Side-chain changes in a minibinder designed against SarZ

The target was the HTH-type transcriptional regulator SarZ from Fusobacterium, with the sequence: MKIENVKRMLDSFYEAGRILDYLPPLPEGVNISYIHILDSVYTLSLKKEFVRVSDVSKDRNLPLSGITRTVKEMEKKGYLQKIISENDARVVNLSLTEKGKELYTIFVKIYQKELSKILKEVSEEKILITIETILEISKIIKNQKINLINKC

The starting design was a 70-residue minibinder: STDRFLGRVLRRMARAASSPVQIRFALVAHEVILESPEAAAGPGESEDRRALKASIRSDLRLLRRKRAAQ

Predicted complex (target, then binder):
């Protein structure tokens, strides 16, 4: 990889990280991780009978301890709830509360629909390649922490 | 109530919106919520629901003024 292109790539990631600054601010006491977790819980519930904290951790590719802490915060704030299965009291299922559904509707559903319209001129092929490339780069860099140690 | 929470969320969006993108997102969010089937519910409408609709209509007037000023 040419050093010039590494610089351009890193500069583009810096710009991408500021996308939230272009969007309306989140409500007081709501951070972006809550929105991502609401999205994961909702979408997983369409595929699974039970949505556990571990399912969200896998879906977001984030450590279970961090997701567990954030889910507890969201429960306390009234955005998520735990539902116990009728058939097995040990099975605890994550679900959106009515407040959680309202946040999901505004900051996931409406946002994605409007972004789809705004980005209509951007090639879908380019978007898919960009997503794949970012995920590949992320995986390589994560593993390169070990390789950099071995190089030295 | 959840209607009061929703009204606060929408009000903050409307008041904070300054860029064309922010104004667009706020307008759409307010319009979608105002036009929802639940908002069209008949004679059982709660006081909180009426207050939410009034708040949304007020926010929409503000947002339309901001858009016109762009």
């Amino acid at each position: 990889m040419k050093i010039e292109n590494v610089k351009r790539m890193l500069d583009s990631f810096y710009e991408a990280g500021r996308i939230l600054d272009y969007l309306p601010p989140l409500p007081e006491g709501v951070n972006i991780s809550y929105i991502h977790i609401l999205d994961s819980v909702y979408t997983l519930s369409l595929k699974k009978e039970f949505v556990r904290v571990s399912d969200v951790s896998k879906d977001r590719n984030l450590p279970l301890s961090g997701i567990t802490r954030t889910v507890k915060e969201m429960e306390k704030k009234g955005y998520l709830q735990k539902i116990i299965s009728e058939n097995d009291a040990r099975v605890v299922n994550l679900s959106l509360t009515e407040k959680g559904k309202e946040l999901y509707t505004i900051f996931v559903k409406i946002y994605q629909k409007e972004l789809s319209k705004i980005l209509k001129e951007v090639s879908e092929e380019k978007i898919l390649i960009t997503i794949e490339t970012i995920l590949e780069i992320s995986k390589i860099i994560k593993n390169q922490k070990i390789n950099l140690i071995n190089k030295c | 109530s959840t209607d009061r929470f929703l009204g606060r969320v929408l009000r903050r969006m409307a008041r904070a919106a300054s860029s064309p993108v922010q104004i667009r997102f706020a307008l759409v969010a307010h319009e979608v919520i105002l036009e929802s089937p639940e908002a069209a519910a008949g004679p059982g409408e709660s006081e909180d629901r009426r207050a939410l609709k009034a708040s949304i209509r007020s926010d929409l007037r503000l947002l339309r003024r901001k858009r016109a000023a762009q």

All structures and outcomes below were computed rather than measured, and real binding may differ.

The first mutant combined Val9Arg and Gln22Asp. Val9, in binder helix 1, lay against target Pro27 and Phe107, while Gln22, in helix 2, touched target Leu23 and Pro24 and hydrogen-bonded to the Leu23 backbone. In predicted binding, the advantage went to the starting design by a wide margin, and it remained the working design. The mutant could not be placed reliably on the target. Setting charges against largely nonpolar surfaces was a plausible cause.

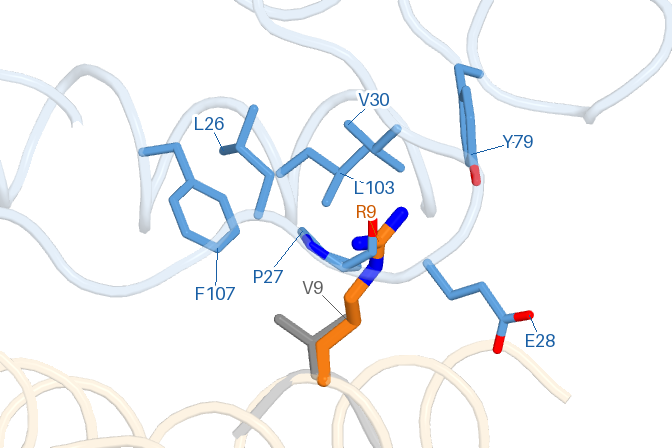
Val9Arg laid onto the earlier pose near target Pro27, Leu103 and Phe107, with the old side chain gray, the new one orange and target residues blue. These views use one predicted model apiece and draw its polar contacts as dashes; a bond that most other predictions lack is treated as absent in the text.

Arg12Glu was next paired with Ile33His. Arg12, in helix 1, rested on target Pro27 and hydrogen-bonded to the Leu26 backbone; Ile33, in helix 2, only grazed target Thr105. The pair was a predicted improvement for binding and entered the working design. Glu12 kept Pro27 and bonded to the backbone of target Glu28, despite their like charges, while His33 bonded to target Glu102 and touched Ile106. Either change could have been responsible.

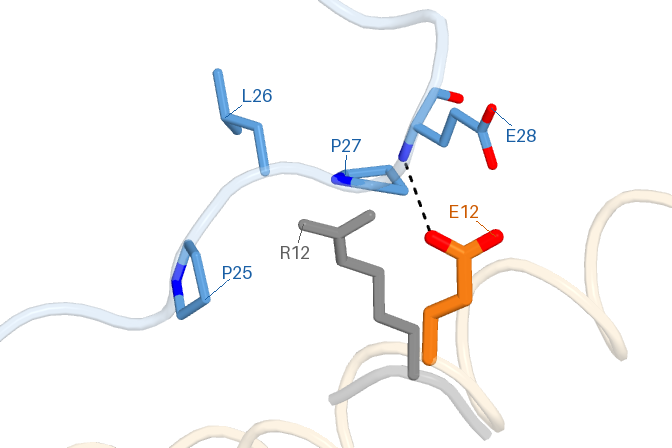
Arg12Glu beside target Leu26, Pro27 and Glu28.

Pro37Leu altered a helix 2 residue that had no lasting contact with the target. When it was modelled, the complex was stabilized, and the change was carried forward. Leu37 made no lasting contact either, so the interface did not explain the gain. Leucine may have suited the helix better, since proline lacks the amide hydrogen used in helical hydrogen bonds.

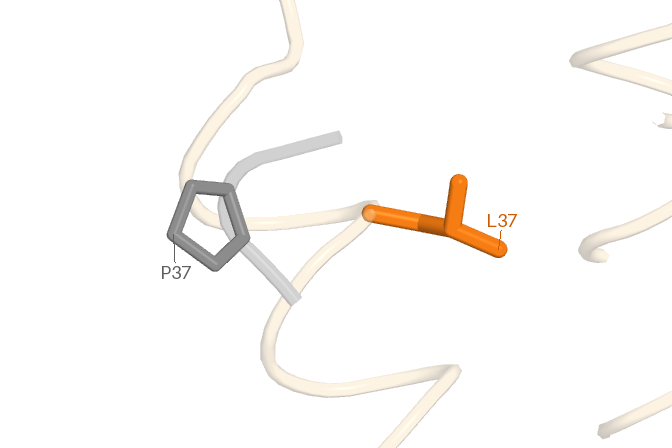
Pro37Leu, with the old binder laid onto the new pose and no target residue close enough to draw.

Val28Ala shortened a helix 2 side chain that lay against target Ile110 and Glu114. Predicted affinity was neither clearly gained nor lost, and the change was set aside. Ala28 touched only Glu114, and binder Gln22 no longer rested against target Leu23, suggesting that the lost contacts contributed little.

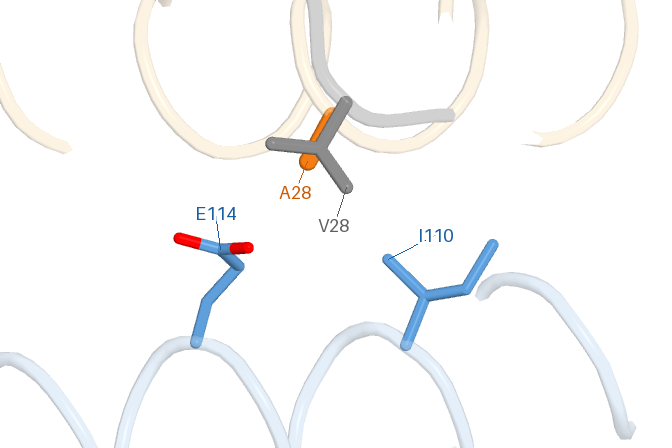
Val28Ala beside target Ile110 and Glu114.

Lys53Arg changed a helix 3 residue with no persistent partner on the target. Against the working design, the computed result was about a tie, and Lys53 stayed. Arg53 found no partner either, so the exchange probably mattered little because it conserved charge outside the interface.

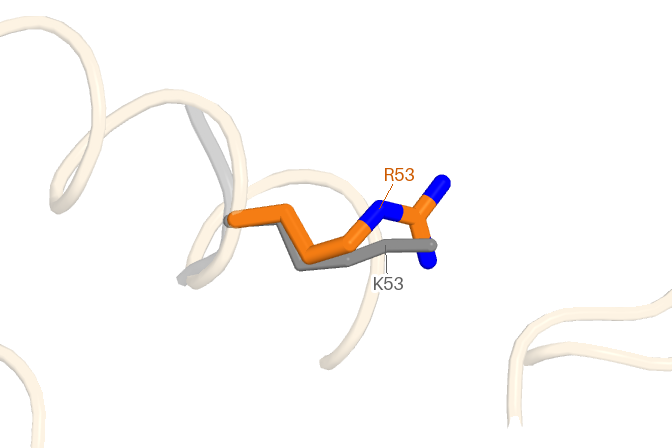
Lys53Arg, with no target residue near enough to be shown.

Val28Ala was then combined with His33Ile, which restored the original residue. Val28 had touched target Ile110 and Glu114, while His33 had bonded to target Glu102 and touched Ile106. Introduced together, the changes were an improvement for predicted binding, and both were kept. Ala28 retained Glu114, and Ile33 now lay against Ile106 and Ile110. Binder Thr2 gained contact with target Lys99 and a hydrogen bond to Glu102, although binder Asp3 approached that same acid and binder Met13 lost Ile106. Since Val28Ala alone had been neutral, the gain probably came from isoleucine suiting this nonpolar patch, perhaps only alongside Ala28.

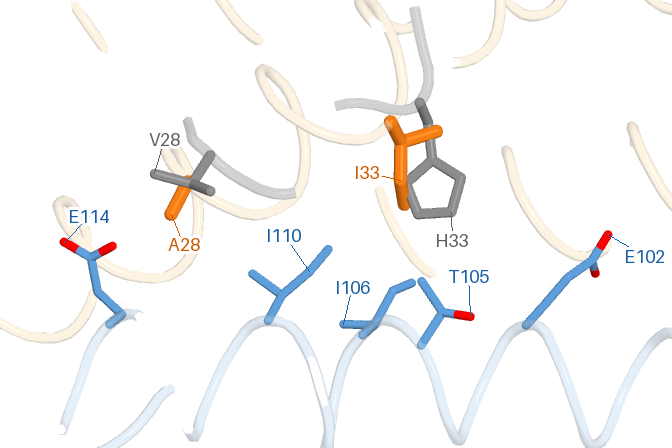
His33Ile and Val28Ala with target Glu102, Ile106, Ile110 and Glu114.

The next mutant carried Glu12Lys and Arg24His. Glu12 touched target Pro27 and bonded to the Glu28 backbone; Arg24, in helix 2, lay along target Glu114 and Ile118 and formed a salt bridge with the former. The modelled complex was destabilized, and neither change was kept. Lys12 retained only Pro27, and His24 made only a hydrogen bond to Glu114. Losing either the backbone bond or the salt bridge could have accounted for the decline.

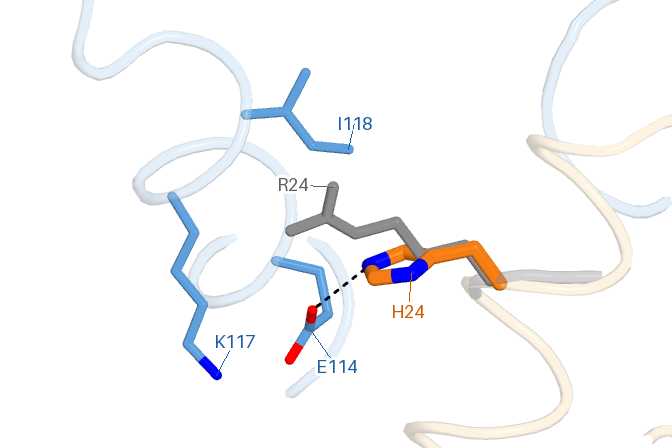
Arg24His beside target Glu114, Lys117 and Ile118.

Leu6Trp was tried with Phe25Tyr. Leu6, in helix 1, touched target Glu102, whereas Phe25, in helix 2, sat among target Leu23, Pro24, Tyr111, Glu114, Leu115 and Ile118. Much of the predicted affinity was lost, and the mutant was dropped. No dependable binding arrangement emerged. Tryptophan may have been too bulky, or the tyrosine hydroxyl poorly accommodated in a mostly hydrophobic pocket.

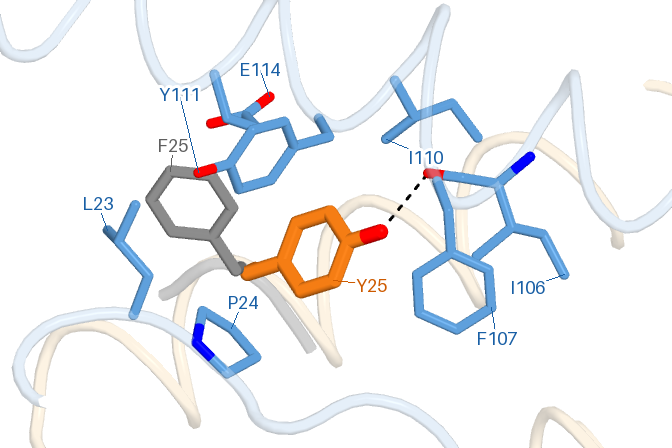
Phe25Tyr among target Leu23, Pro24, Ile110, Tyr111 and Glu114.

Arg24Asn, made alone, replaced the arginine that paired with target Glu114 and touched Ile118. The predicted advantage lay with the working design, which was retained. Asn24 scarcely reached Glu114. Target Ile110 exchanged contact with binder Ile33 for binder Ala29, and binder Met13 left target Pro24. A short, neutral amide apparently could not replace the reach and positive charge of arginine.

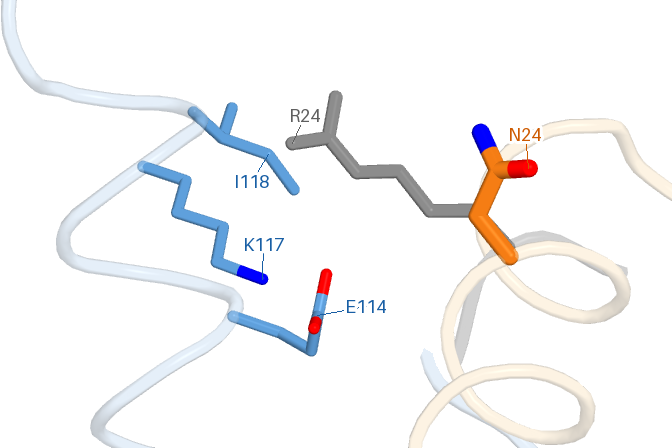
Arg24Asn beside target Glu114, Lys117 and Ile118.

Another mutant joined Leu10Tyr to Phe25Tyr. Leu10, in helix 1, touched target Ile106, and Phe25 occupied the target pocket that included Leu115 and Ile118. The pair was a large setback for predicted binding and was discarded. Tyr10 still touched Ile106. Tyr25 bonded to the Ile106 backbone and met target Ile110, but lost Glu114, Leu115 and Ile118. Contacts also shifted elsewhere, with binder Arg8 bonding to the target Glu28 backbone and binder Thr2 losing target Lys99 and Glu102. New hydrogen bonds seemingly did not repay the lost packing, though neither tyrosine was tested alone.

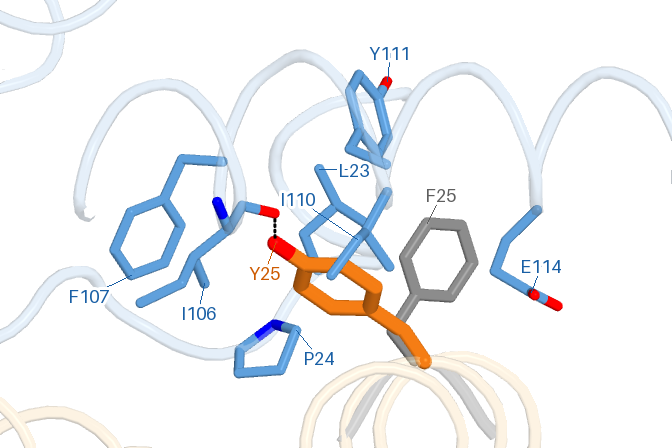
Phe25Tyr with target Leu23, Pro24, Ile106, Ile110 and Tyr111.

Phe5Leu and Ile33Val each made a nonpolar side chain smaller. Phe5, in helix 1, lay against target Tyr79, Lys99 and Leu103, and Ile33 against target Ile106 and Ile110. When the pair was modelled, the complex was strongly destabilized, so the working design stood. Leu5 reached only Lys99, Val33 held no lasting contact, and binder Arg24 lost its packing against target Glu114. The smaller residues probably covered too little hydrophobic surface at one or both sites.

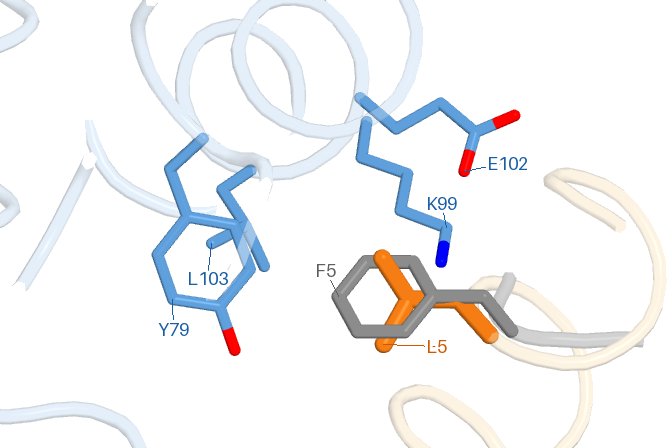
Phe5Leu beside target Tyr79, Lys99 and Leu103.

Thr2Met changed a residue in the binder's N-terminal loop that touched target Glu98 and Lys99 and hydrogen-bonded to Glu102. As a result, predicted affinity was lost, and Thr2 was retained. Met2 touched the same residues without the hydrogen bond, and binder Asp3 no longer sat close to Glu102. The threonine hydroxyl appeared to be worth more than any relief of that repulsion.

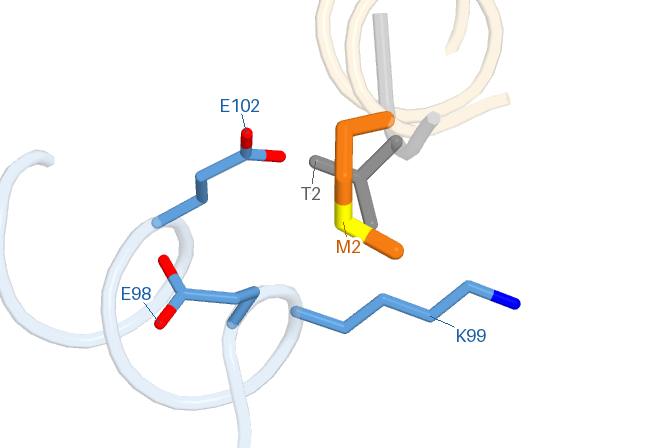
Thr2Met beside target Glu98, Lys99 and Glu102.

Val9Arg was next combined with Glu12Asp. In the working design, Val9 touched target Pro27, Leu103 and Phe107, and Glu12 reached target Pro27 and the Glu28 backbone. The computed comparison heavily favored the working design, which was kept. Arg9 lost Phe107, and Asp12 made no stable contact; binder Met13 also lost target Pro24 and Tyr111, and binder Thr2 lost target Lys99. A long, charged residue on a nonpolar patch and an acid too short to reach the backbone were both plausible causes.

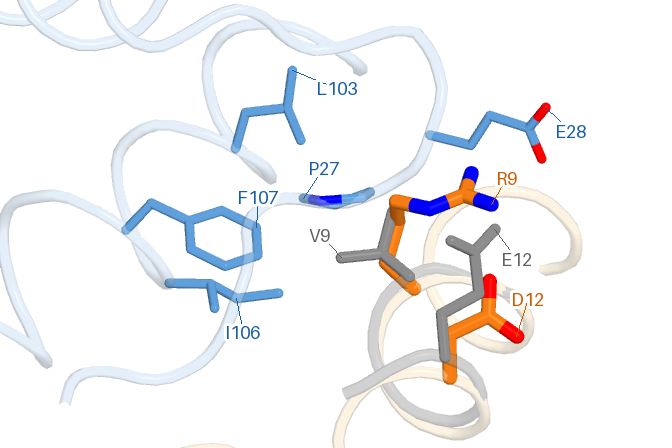
Val9Arg and Glu12Asp with target Pro27, Glu28, Leu103 and Phe107.

Glu12Asp was also paired with Gln22Phe. Both old residues bonded to the target backbone, Glu12 at Glu28 and Gln22 at Leu23. Introduced into this binder, the changes were a severe setback for expected binding and were not adopted. Asp12 again fell out of contact, while Phe22 lay on target Pro24 and Pro25 without a hydrogen bond. Binder Thr2, Met13 and Arg24 each lost some packing, although Met13 gained target Ile106. The backbone bonds probably mattered, but their contributions could not be separated.

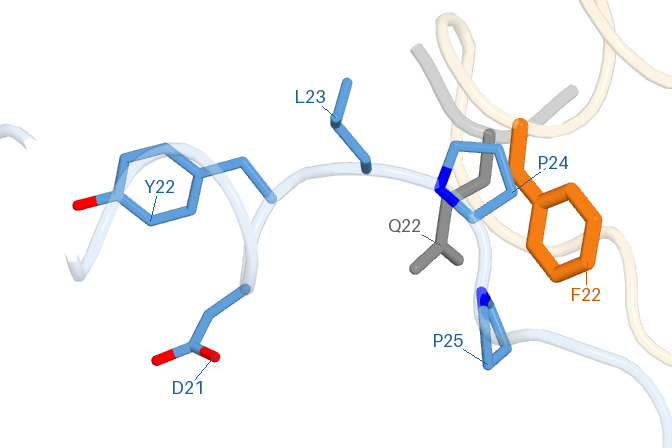
Gln22Phe beside target Leu23, Pro24 and Pro25.

Met13Leu and Ala26Val followed. Met13, in helix 1, touched target Pro24, Phe107 and Tyr111, and Ala26, in helix 2, just brushed Pro24. The modelled complex was essentially unaffected, and the working design stayed. Leu13 kept only Phe107, while Val26 settled against Pro24, so added packing at one position may have offset the loss at the other.

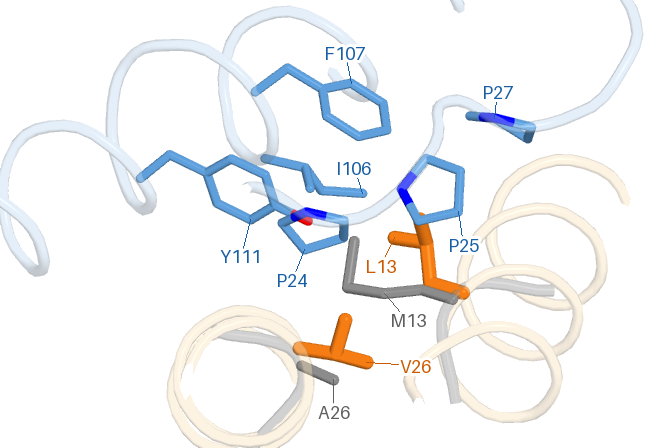
Met13Leu and Ala26Val with target Pro24, Phe107 and Tyr111.

Val32Met lengthened a helix 2 side chain that rested on target Ile110. Computed affinity was neither appreciably gained nor lost, and Val32 was retained. Met32 kept Ile110 and reached target Lys113, and binder Ala29 also met Ile110. The extra contact may have been too peripheral to repay the ordering of a flexible side chain.

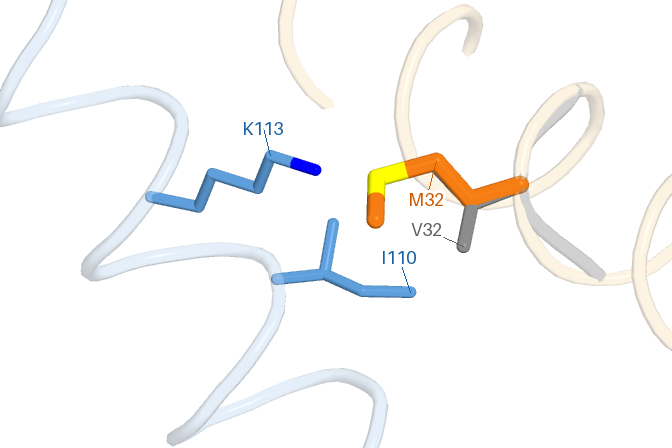
Val32Met beside target Ile110 and Lys113.

Arg24Ala was tried with Ala26Gly. Arg24 formed the salt bridge with target Glu114 and touched Ile118, while Ala26 lay at the edge of target Pro24. In predicted binding, the advantage went to the working design, and both changes were dropped. Ala24 hardly reached Glu114, Gly26 had no lasting contact, and binder Met13 lost target Pro24 and Tyr111. The result agreed with the other replacements of Arg24, although glycine may also have loosened the helix.

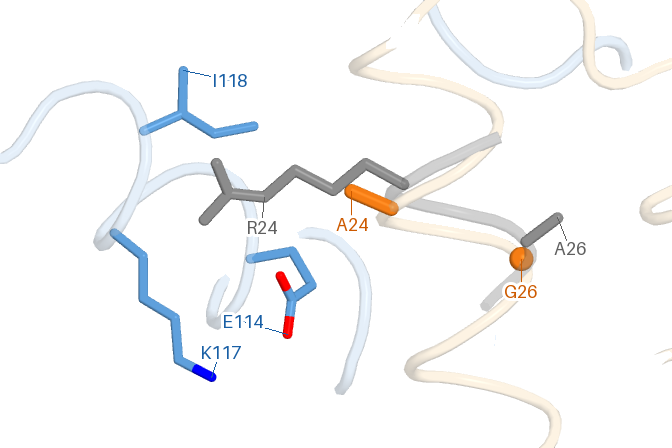
Arg24Ala and Ala26Gly with target Glu114, Lys117 and Ile118.

The best design overall was the one reached through Val28Ala with His33Ile, and it was predicted to bind far better than the start. With position 33 restored, it differed only by Arg12Glu, Val28Ala and Pro37Leu. Its complex was modelled with confidence, and its sequence was: STDRFLGRVLREMARAASSPVQIRFALAAHEVILESLEAAAGPGESEDRRALKASIRSDLRLLRRKRAAQ

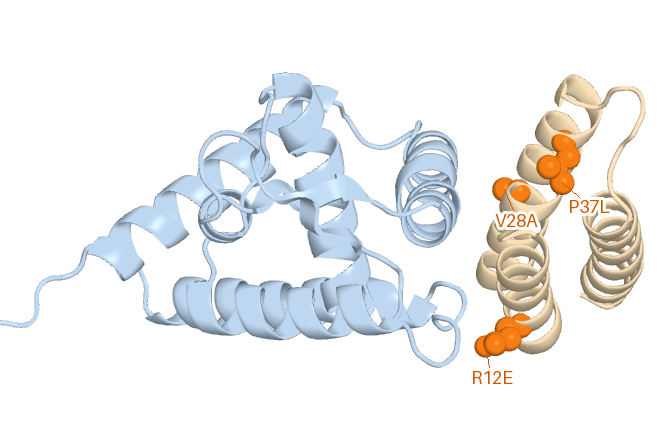
The final complex, with the target pale blue, the binder pale orange and side chains that differ from the start as orange spheres.

Taken together, the predictions favored a binder whose first two helices presented a closely fitted hydrophobic face. Phe25 filled the target pocket around Leu23, Tyr111, Leu115 and Ile118, and Phe5 spanned target Tyr79, Lys99 and Leu103. A compact nonpolar residue at binder position 9 suited target Pro27 and Phe107, while binder Leu10 and Ile33 between them covered target Ile106 and Ile110. Binder positions 13, 26, 28 and 32 tolerated the nonpolar alternatives Leu, Val, Ala and Met respectively, and leucine was preferred to proline at position 37, outside the interface.

Around this face, the predictions favored polar side chains of the appropriate reach: Thr2 for target Glu102, Arg24 for target Glu114, and Glu12 and Gln22 for the target backbone at Glu28 and Leu23. Single changes argued directly against giving up the hydroxyl at binder position 2 or the long cation at 24. Paired changes argued, less certainly, against arginine at 9, aspartate or lysine at 12, aspartate or phenylalanine at 22, tyrosine at 25, large aromatics at 6 and 10, and smaller side chains at 5 and 33.